# Nanobody mutations against a Paenibacillus DUF551 protein

A helix-borne tryptophan sits in the middle of the binding site on this target, a DUF551 domain-containing protein from Paenibacillus. All three CDRs of the starting nanobody touch it, and CDR2 also pairs with a nearby target strand. Structures and effects on binding are computed rather than measured, with each outcome reflecting how a prediction model judges the interface.

Target sequence: MNWVNIRDIYPDRWVLVEALAAHSNNHIRTIEEMSIVSEYDNPKNAWASYKKLHLSEPTRELYVFYTGNEFIEVIEQPFTGIRGLQ

Starting nanobody: DVQLVESGGGLVQPGGSLRLSCAASGFTSDLVVMGWFRQAPGKEREFIGAIIIEFGVLFYAVSVKGRFTISRDNSKNTLYLQMNSLRPEDTAVYYCAADRELGMIRPSEYGYWGQGTLVTVSS

Backbone model:
Amino acid sequence: MNWVNIRDIYPDRWVLVEALAAHSNNHIRTIEEMSIVSEYDNPKNAWASYKKLHLSEPTRELYVFYTGNEFIEVIEQPFTGIRGLQ
Amino acid sequence: DVQLVESGGGLVQPGGSLRLSCAASGFTSDLVVMGWFRQAPGKEREFIGAIIIEFGVLFYAVSVKGRFTISRDNSKNTLYLQMNSLRPEDTAVYYCAADRELGMIRPSEYGYWGQGTLVTVSS
């Protein structure tokens, strides 16, 4: 699914997604296709679910997004963070 | 615990640009989100934008989309707000905020705040 489709199905929700097709250029990560793992009405539950899943399956490219945002923007941070760039 | 210090505010003409900085110090390794809010006189604090630190995921309020850009210097624990095409209605005290849990648009979702930096857009 693309972001437009996700927003249509899950309006005003917090979503935990897995990137299925993505590429990086000039420190910007573009996510072209993603699958819904779960959806929530608040960010704390989405974040808690992310942490649990990331601990058990650290190789999955997971994100928390808010579907109230028309666009998603991801800046790749190769020198910091937990996502295996250390 | 965590201290946030904003800088870069000032007087600018309409159409001008400013870059705000927010230096984070103290126990910053567990921060989940950092963001920018602003408060015009007599108004509530308004969400501008935020970054989810682990992912590099950026969010912007519709009112500033395309004019304001958030970035982060990973080596300095510094969050930036680049403000372009400034308008008189952007006049406000700008606040940096952070939290150890994910929040986004509501000031009540952020536990750490700077003292603010004044931006005045006036001819």

Each variant is built on and compared with the baseline, the best design up to that point. Mutations are always in the binder.

## E101D

In CDR3, E101 lies against target K44 and forms a salt bridge with it. Shortening it to aspartate raises predicted affinity, and E101D joins the baseline. D101 still touches that lysine but loses the salt bridge, while binder F59 gains contact with target W14. The benefit may therefore be indirect.

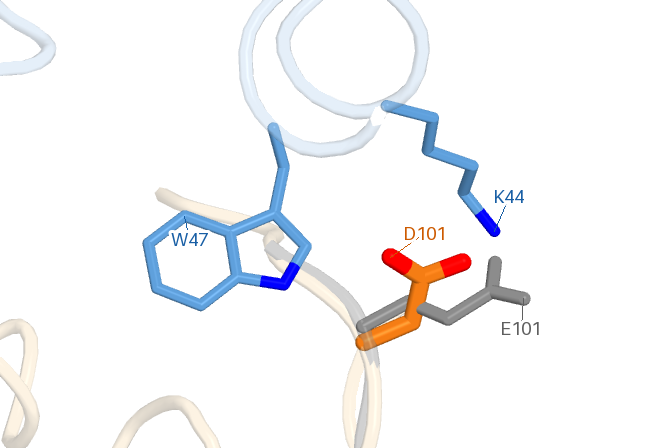
E101D beside target K44 and W47, with the old side chain gray, the new one orange and target residues blue. The close-ups each come from a single predicted structure, whose polar contacts are dashed; the text follows the consensus of the predictions, so the two can differ.

## G56T

Threonine replaces CDR2 G56, whose backbone hydrogen-bonds to the backbone of target I75. Predicted affinity falls. T56 keeps the bond and adds packing on that isoleucine, but contacts shift elsewhere, and binder F59 leaves target W14. A side chain here may disturb how the loop sits.

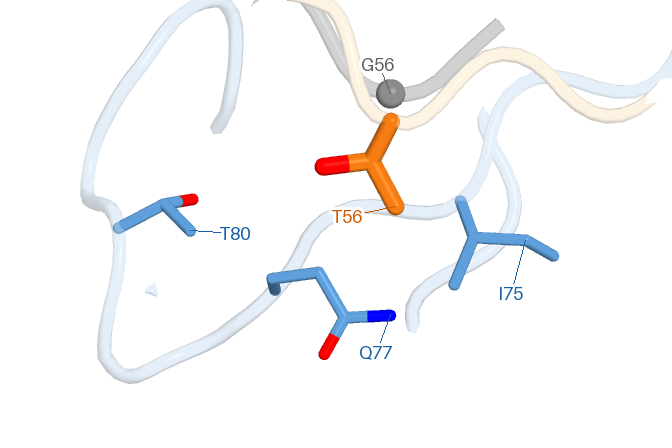
G56T with target I75, Q77 and T80.

## G56S

The same glycine, paired with target I75, becomes serine, and predicted affinity drops. S56 retains the pairing and adds hydrogen bonds to target Q77 and the I75 backbone. These contacts do not explain the loss, so glycine's backbone freedom may matter more than extra bonds.

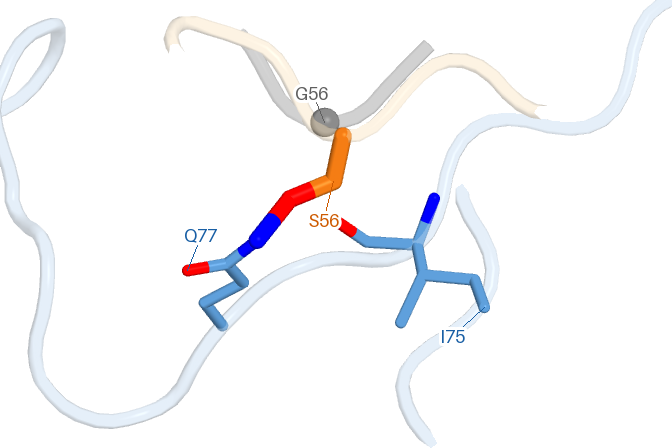
G56S with target I75 and Q77.

## F55W

CDR2 F55, nestled among target W47, Y50, Y63 and V64, is enlarged to tryptophan. Predicted affinity falls sharply, and the binder can no longer be placed reliably. The double ring is probably too large for this mostly aromatic pocket.

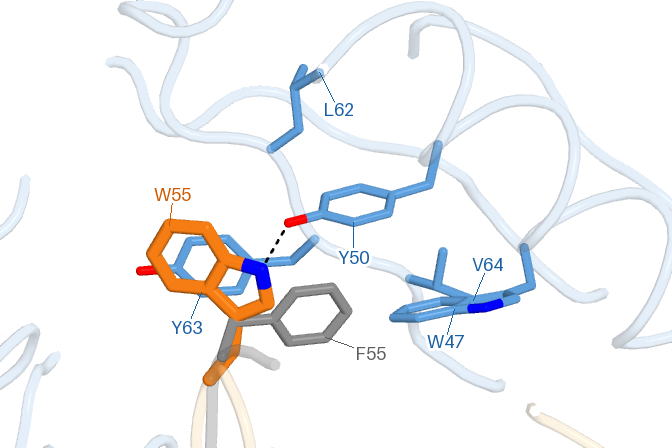
F55W among target W47, Y50, L62, Y63 and V64.

## L58W + L102V

CDR2 L58 pairs with the backbone of target E73 and rests on E73 and I75, while CDR3 L102 covers target P43 and W47. With tryptophan and valine in their respective places, predicted affinity falls steeply. No dependable pose emerges. Crowding at the strand or reduced reach toward the helix could be responsible.

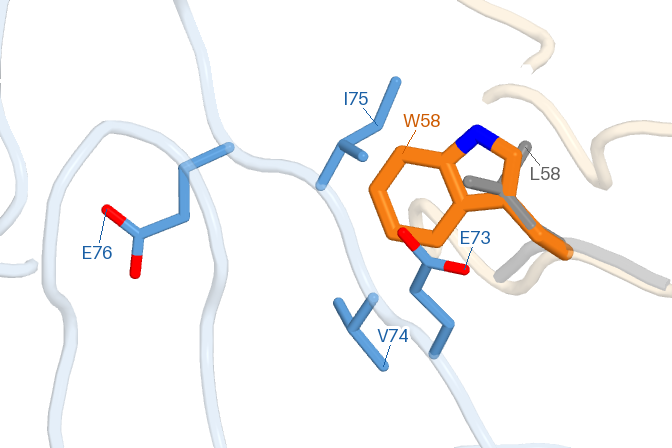
L58W laid onto the earlier design's pose, near target E73, V74, I75 and E76.

## G56I + V57N

Isoleucine replaces the glycine paired with target I75, and asparagine replaces neighboring V57, which touches target F65. The result is a large fall in predicted affinity, with the binding geometry uncertain. Losing glycine plausibly contributes, as may putting a polar amide against an aromatic ring.

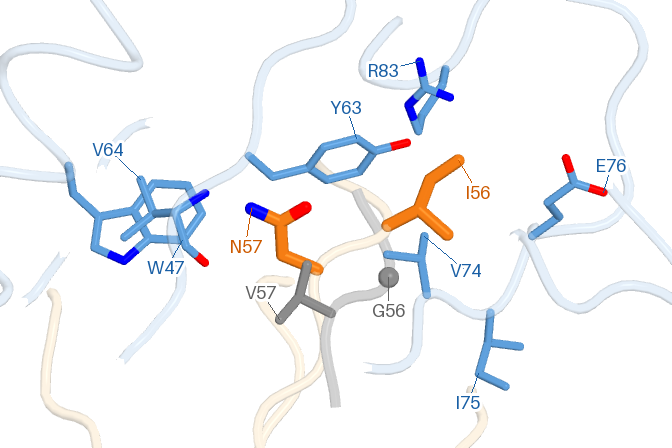
G56I + V57N with target residues including W47, Y63, V74 and I75.

## G56Y

This variant puts tyrosine at binder position 56, the backbone partner of target I75. Predicted affinity declines. Y56 leans on the isoleucine but loses the backbone hydrogen bond, suggesting that side-chain packing is a poor trade for strand pairing.

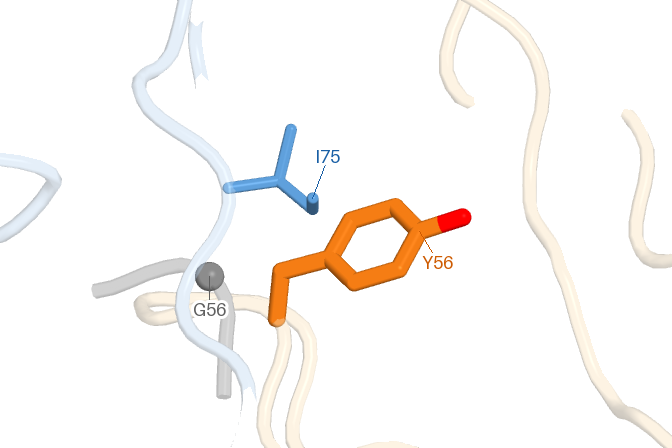
G56Y next to target I75.

## G103S

CDR3 G103, which only grazes target P43, becomes serine. Predicted affinity is essentially unchanged, and the baseline keeps glycine. S103 merely brushes target K44, so a small side chain here seems to have little to engage.

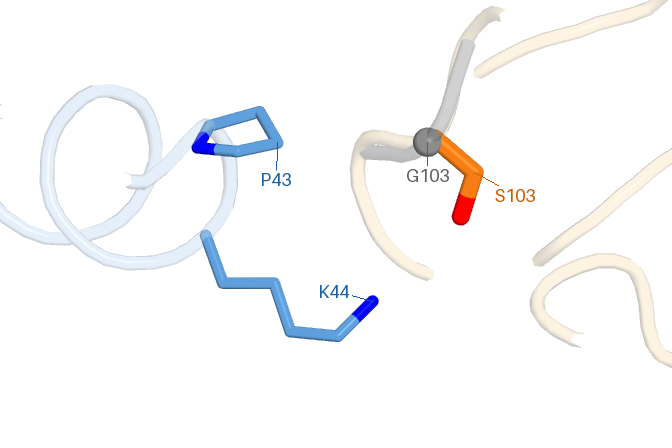
G103S near target P43 and K44.

## D101W

Tryptophan takes the place of binder D101, which sits against target K44. Predicted affinity plunges, leaving no trustworthy model of the complex. A short acidic side chain likely suits the neighboring lysine better than a bulky neutral ring does.

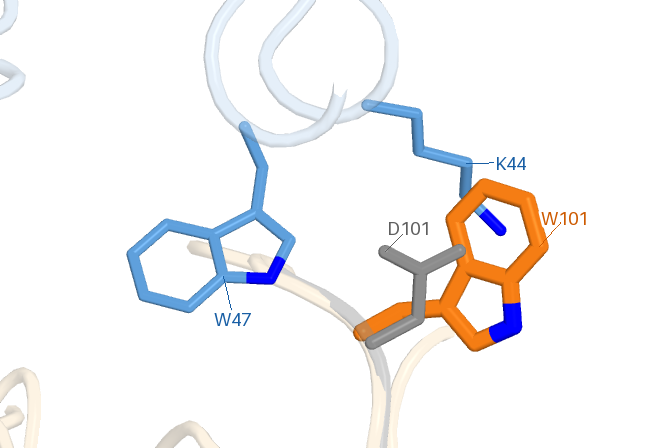
D101W laid onto the earlier design's pose, beside target K44 and W47.

## V57Q + D101E

Binder V57, on target F65, becomes glutamine, and D101, on target K44, reverts to glutamate. Predicted affinity falls a long way, and the pose is unresolved. Glutamate is already the less favored acid at this position, and a polar residue at 57 may add to the cost.

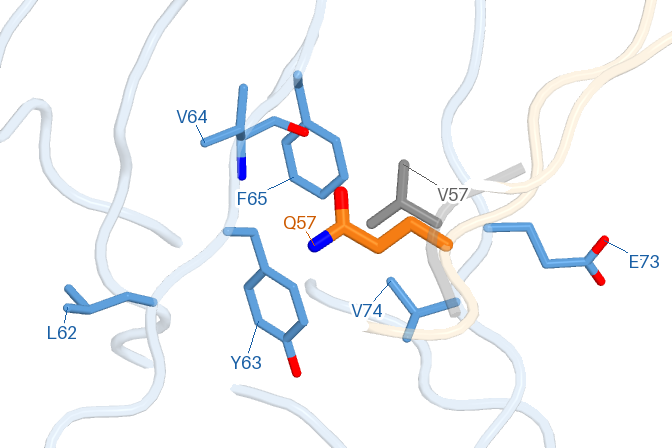
V57Q with target L62, Y63, V64, F65, E73 and V74.

## I52W + G103W

Tryptophans replace both CDR2 I52, which contacts target W47, and CDR3 G103, at the fringe of target P43. A steep drop in predicted affinity follows. There is no reliable structure to inspect, but either ring could crowd the target helix.

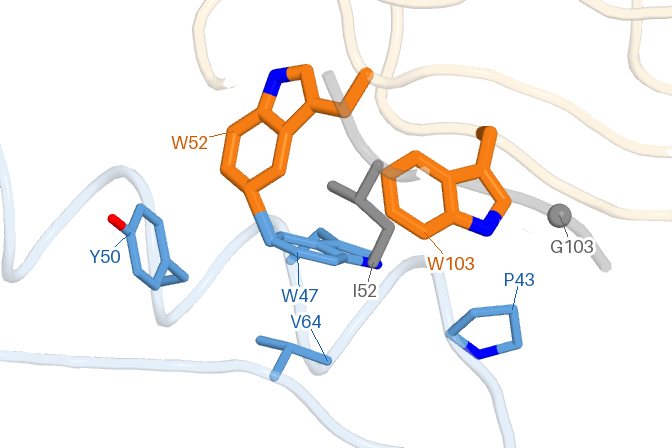
I52W + G103W with target P43, W47, Y50 and V64.

## G56V + D101Q

Valine replaces the glycine paired with target I75, and glutamine replaces the aspartate beside target K44. Predicted affinity falls heavily, and no clear binding mode remains. A branched residue may strain CDR2, and glutamine removes a charge that complements the lysine, but the effects cannot be separated.

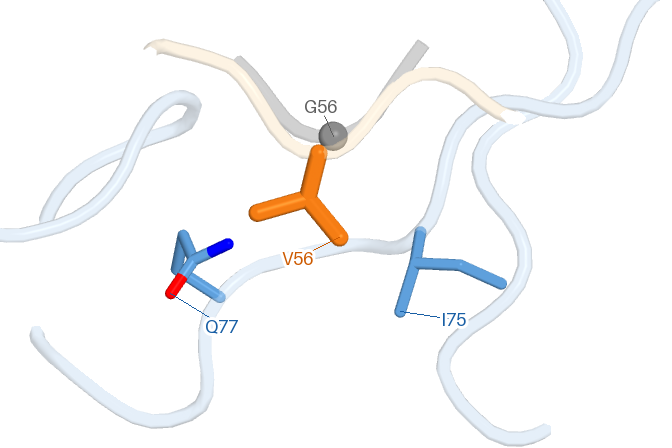
G56V with target I75 and Q77.

## F55M

Methionine replaces binder F55 in the pocket lined by target W47, Y50, Y63 and V64. Predicted affinity rises sharply, and F55M is carried forward with E101D. M55 touches the same four residues, while binder E54 loses contact with target W47. The likely gain is in fit, since a slim, flexible chain can settle where a rigid ring is cramped.

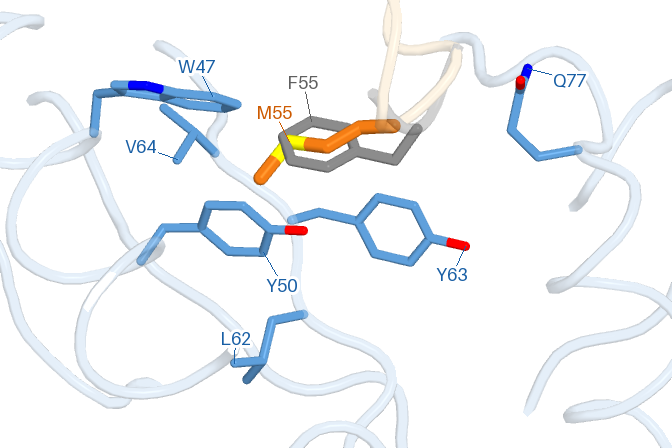
F55M among target W47, Y50, L62, Y63, V64 and Q77.

## L102D

Binder L102, lying over target P43 and W47, changes to aspartate. Predicted affinity drops greatly, and the complex cannot be modelled with confidence. Burying a charge against these nonpolar rings probably strips away its water with little in return.

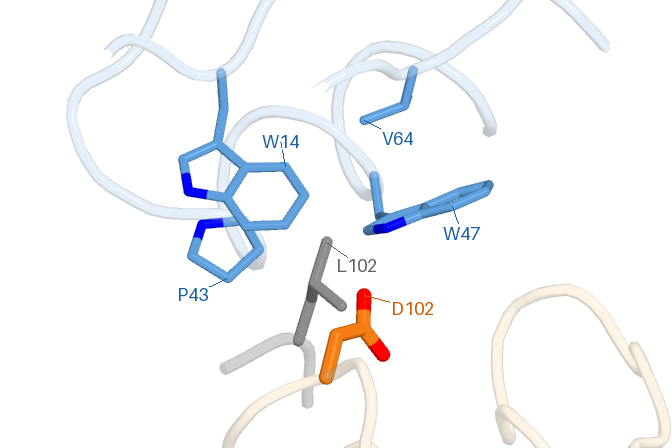
L102D with target W14, P43, W47 and V64.

## L58N

Asparagine replaces binder L58, which pairs with target E73 and contacts both E73 and I75. The fall in predicted affinity is large. N58 keeps the pairing and adds a hydrogen bond to target E73, as does binder Y60, and binder K65 forms a salt bridge with target E70. Contact with target I75 is gone, however, and the polar gains apparently cannot replace that hydrophobic packing.

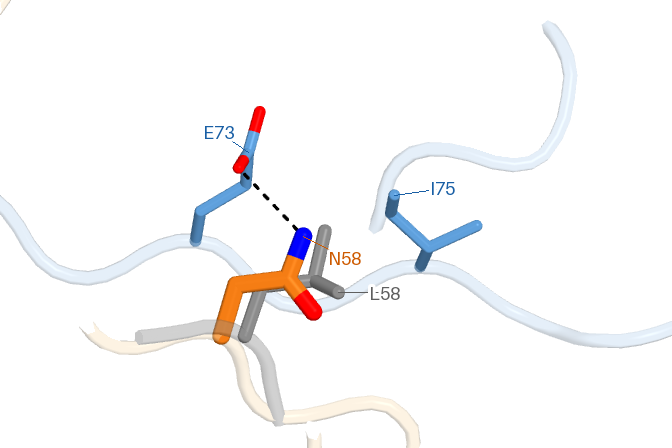
L58N beside target E73 and I75.

## V32H

In CDR1, V32 rests on target W47. Changing it to histidine sends predicted affinity far down. H32 still meets the tryptophan, and binder E54 now touches it too, but E54 loses both its hydrogen bond and its packing with target Y50. Binder M104 also leaves target Y66. The larger, more polar ring may push its neighbors out of position.

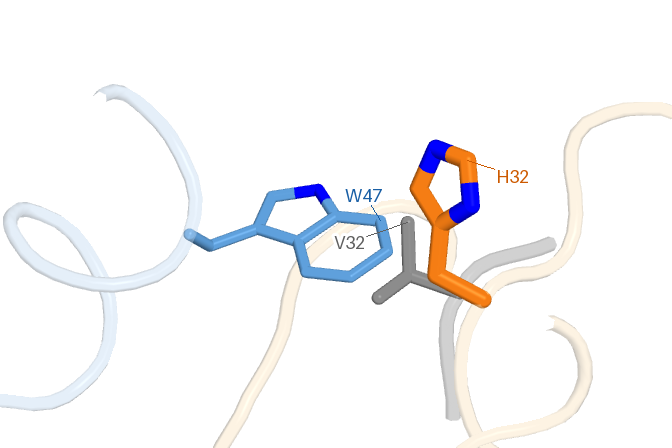
V32H against target W47.

## M55L + M104G

Leucine replaces binder M55 among target W47, Y50, Y63 and V64, while glycine replaces CDR3 M104, which contacts target W14 and Y66. Predicted affinity rises, and both mutations enter the baseline.

L55 keeps the three aromatic partners but not target V64, and G104 only skims target W14 and P43. Binder L102 now reaches target W14, binder E54 regains target W47, and binder Y60 makes a backbone hydrogen bond to target N69. Removing bulk may let the loops settle, though neither mutation can be credited alone.

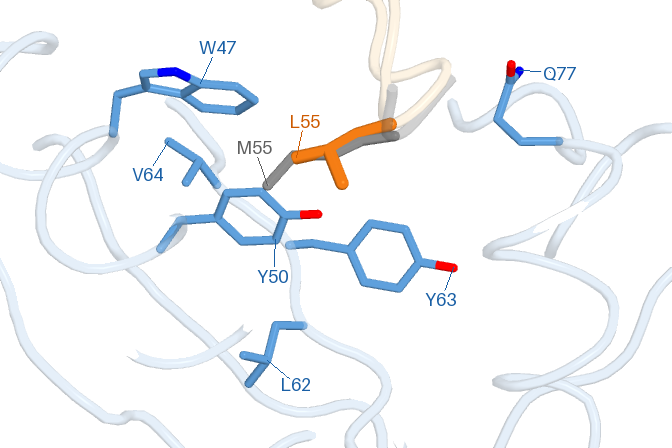
M55L among target W47, Y50, L62, Y63, V64 and Q77.

## L102W

Binder L102, now touching target W14, P43 and W47, grows to tryptophan. Predicted affinity falls markedly. W102 keeps those partners and adds target V64, but binder E54 stops packing against target Y50, Y60 loses its bond to target N69, and D101 leaves target K44. The ring probably wedges other parts of the interface apart.

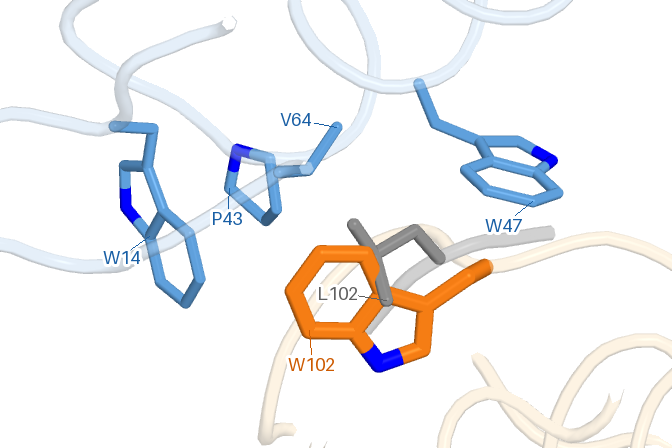
L102W with target W14, P43, W47 and V64.

## F55L + E101D + M104G

The best design overall carries these three mutations relative to the start. Its predicted affinity is far higher, and its interface is modelled with confidence.

Final nanobody: DVQLVESGGGLVQPGGSLRLSCAASGFTSDLVVMGWFRQAPGKEREFIGAIIIELGVLFYAVSVKGRFTISRDNSKNTLYLQMNSLRPEDTAVYYCAADRDLGGIRPSEYGYWGQGTLVTVSS

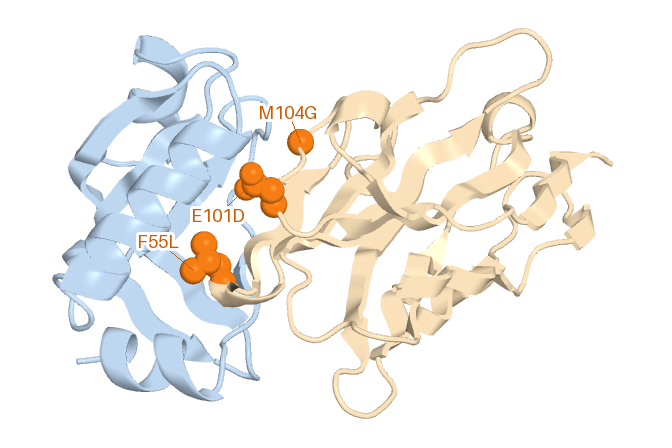
The whole final complex, with the target pale blue, the binder pale orange and side chains that differ from the start as orange spheres.

## What the target wants from a binder

Around target W47, the predictions favor moderately sized aliphatic side chains: binder V32, I52 and L102, with methionine or leucine at 55. Leucine there is tested only together with M104G. Tryptophan at binder 55 or 102, histidine at 32 and aspartate at 102 are all strongly disfavored.

Along target E73 to I75, the models favor backbone pairing through binder G56 and L58. Glycine outperforms every replacement tried at 56, and leucine at 58 supplies packing that extra hydrogen bonds do not appear to replace. Binder V57 is best left nonpolar against target F65, although that evidence comes only from double mutations.

Near the target's lysines, the preferred design places acids: a short D101 by target K44, and E54 bonded to target Y50 and K51. Across the site, the predictions favor a close fit over added bulk, and a new contact offers little if it displaces others.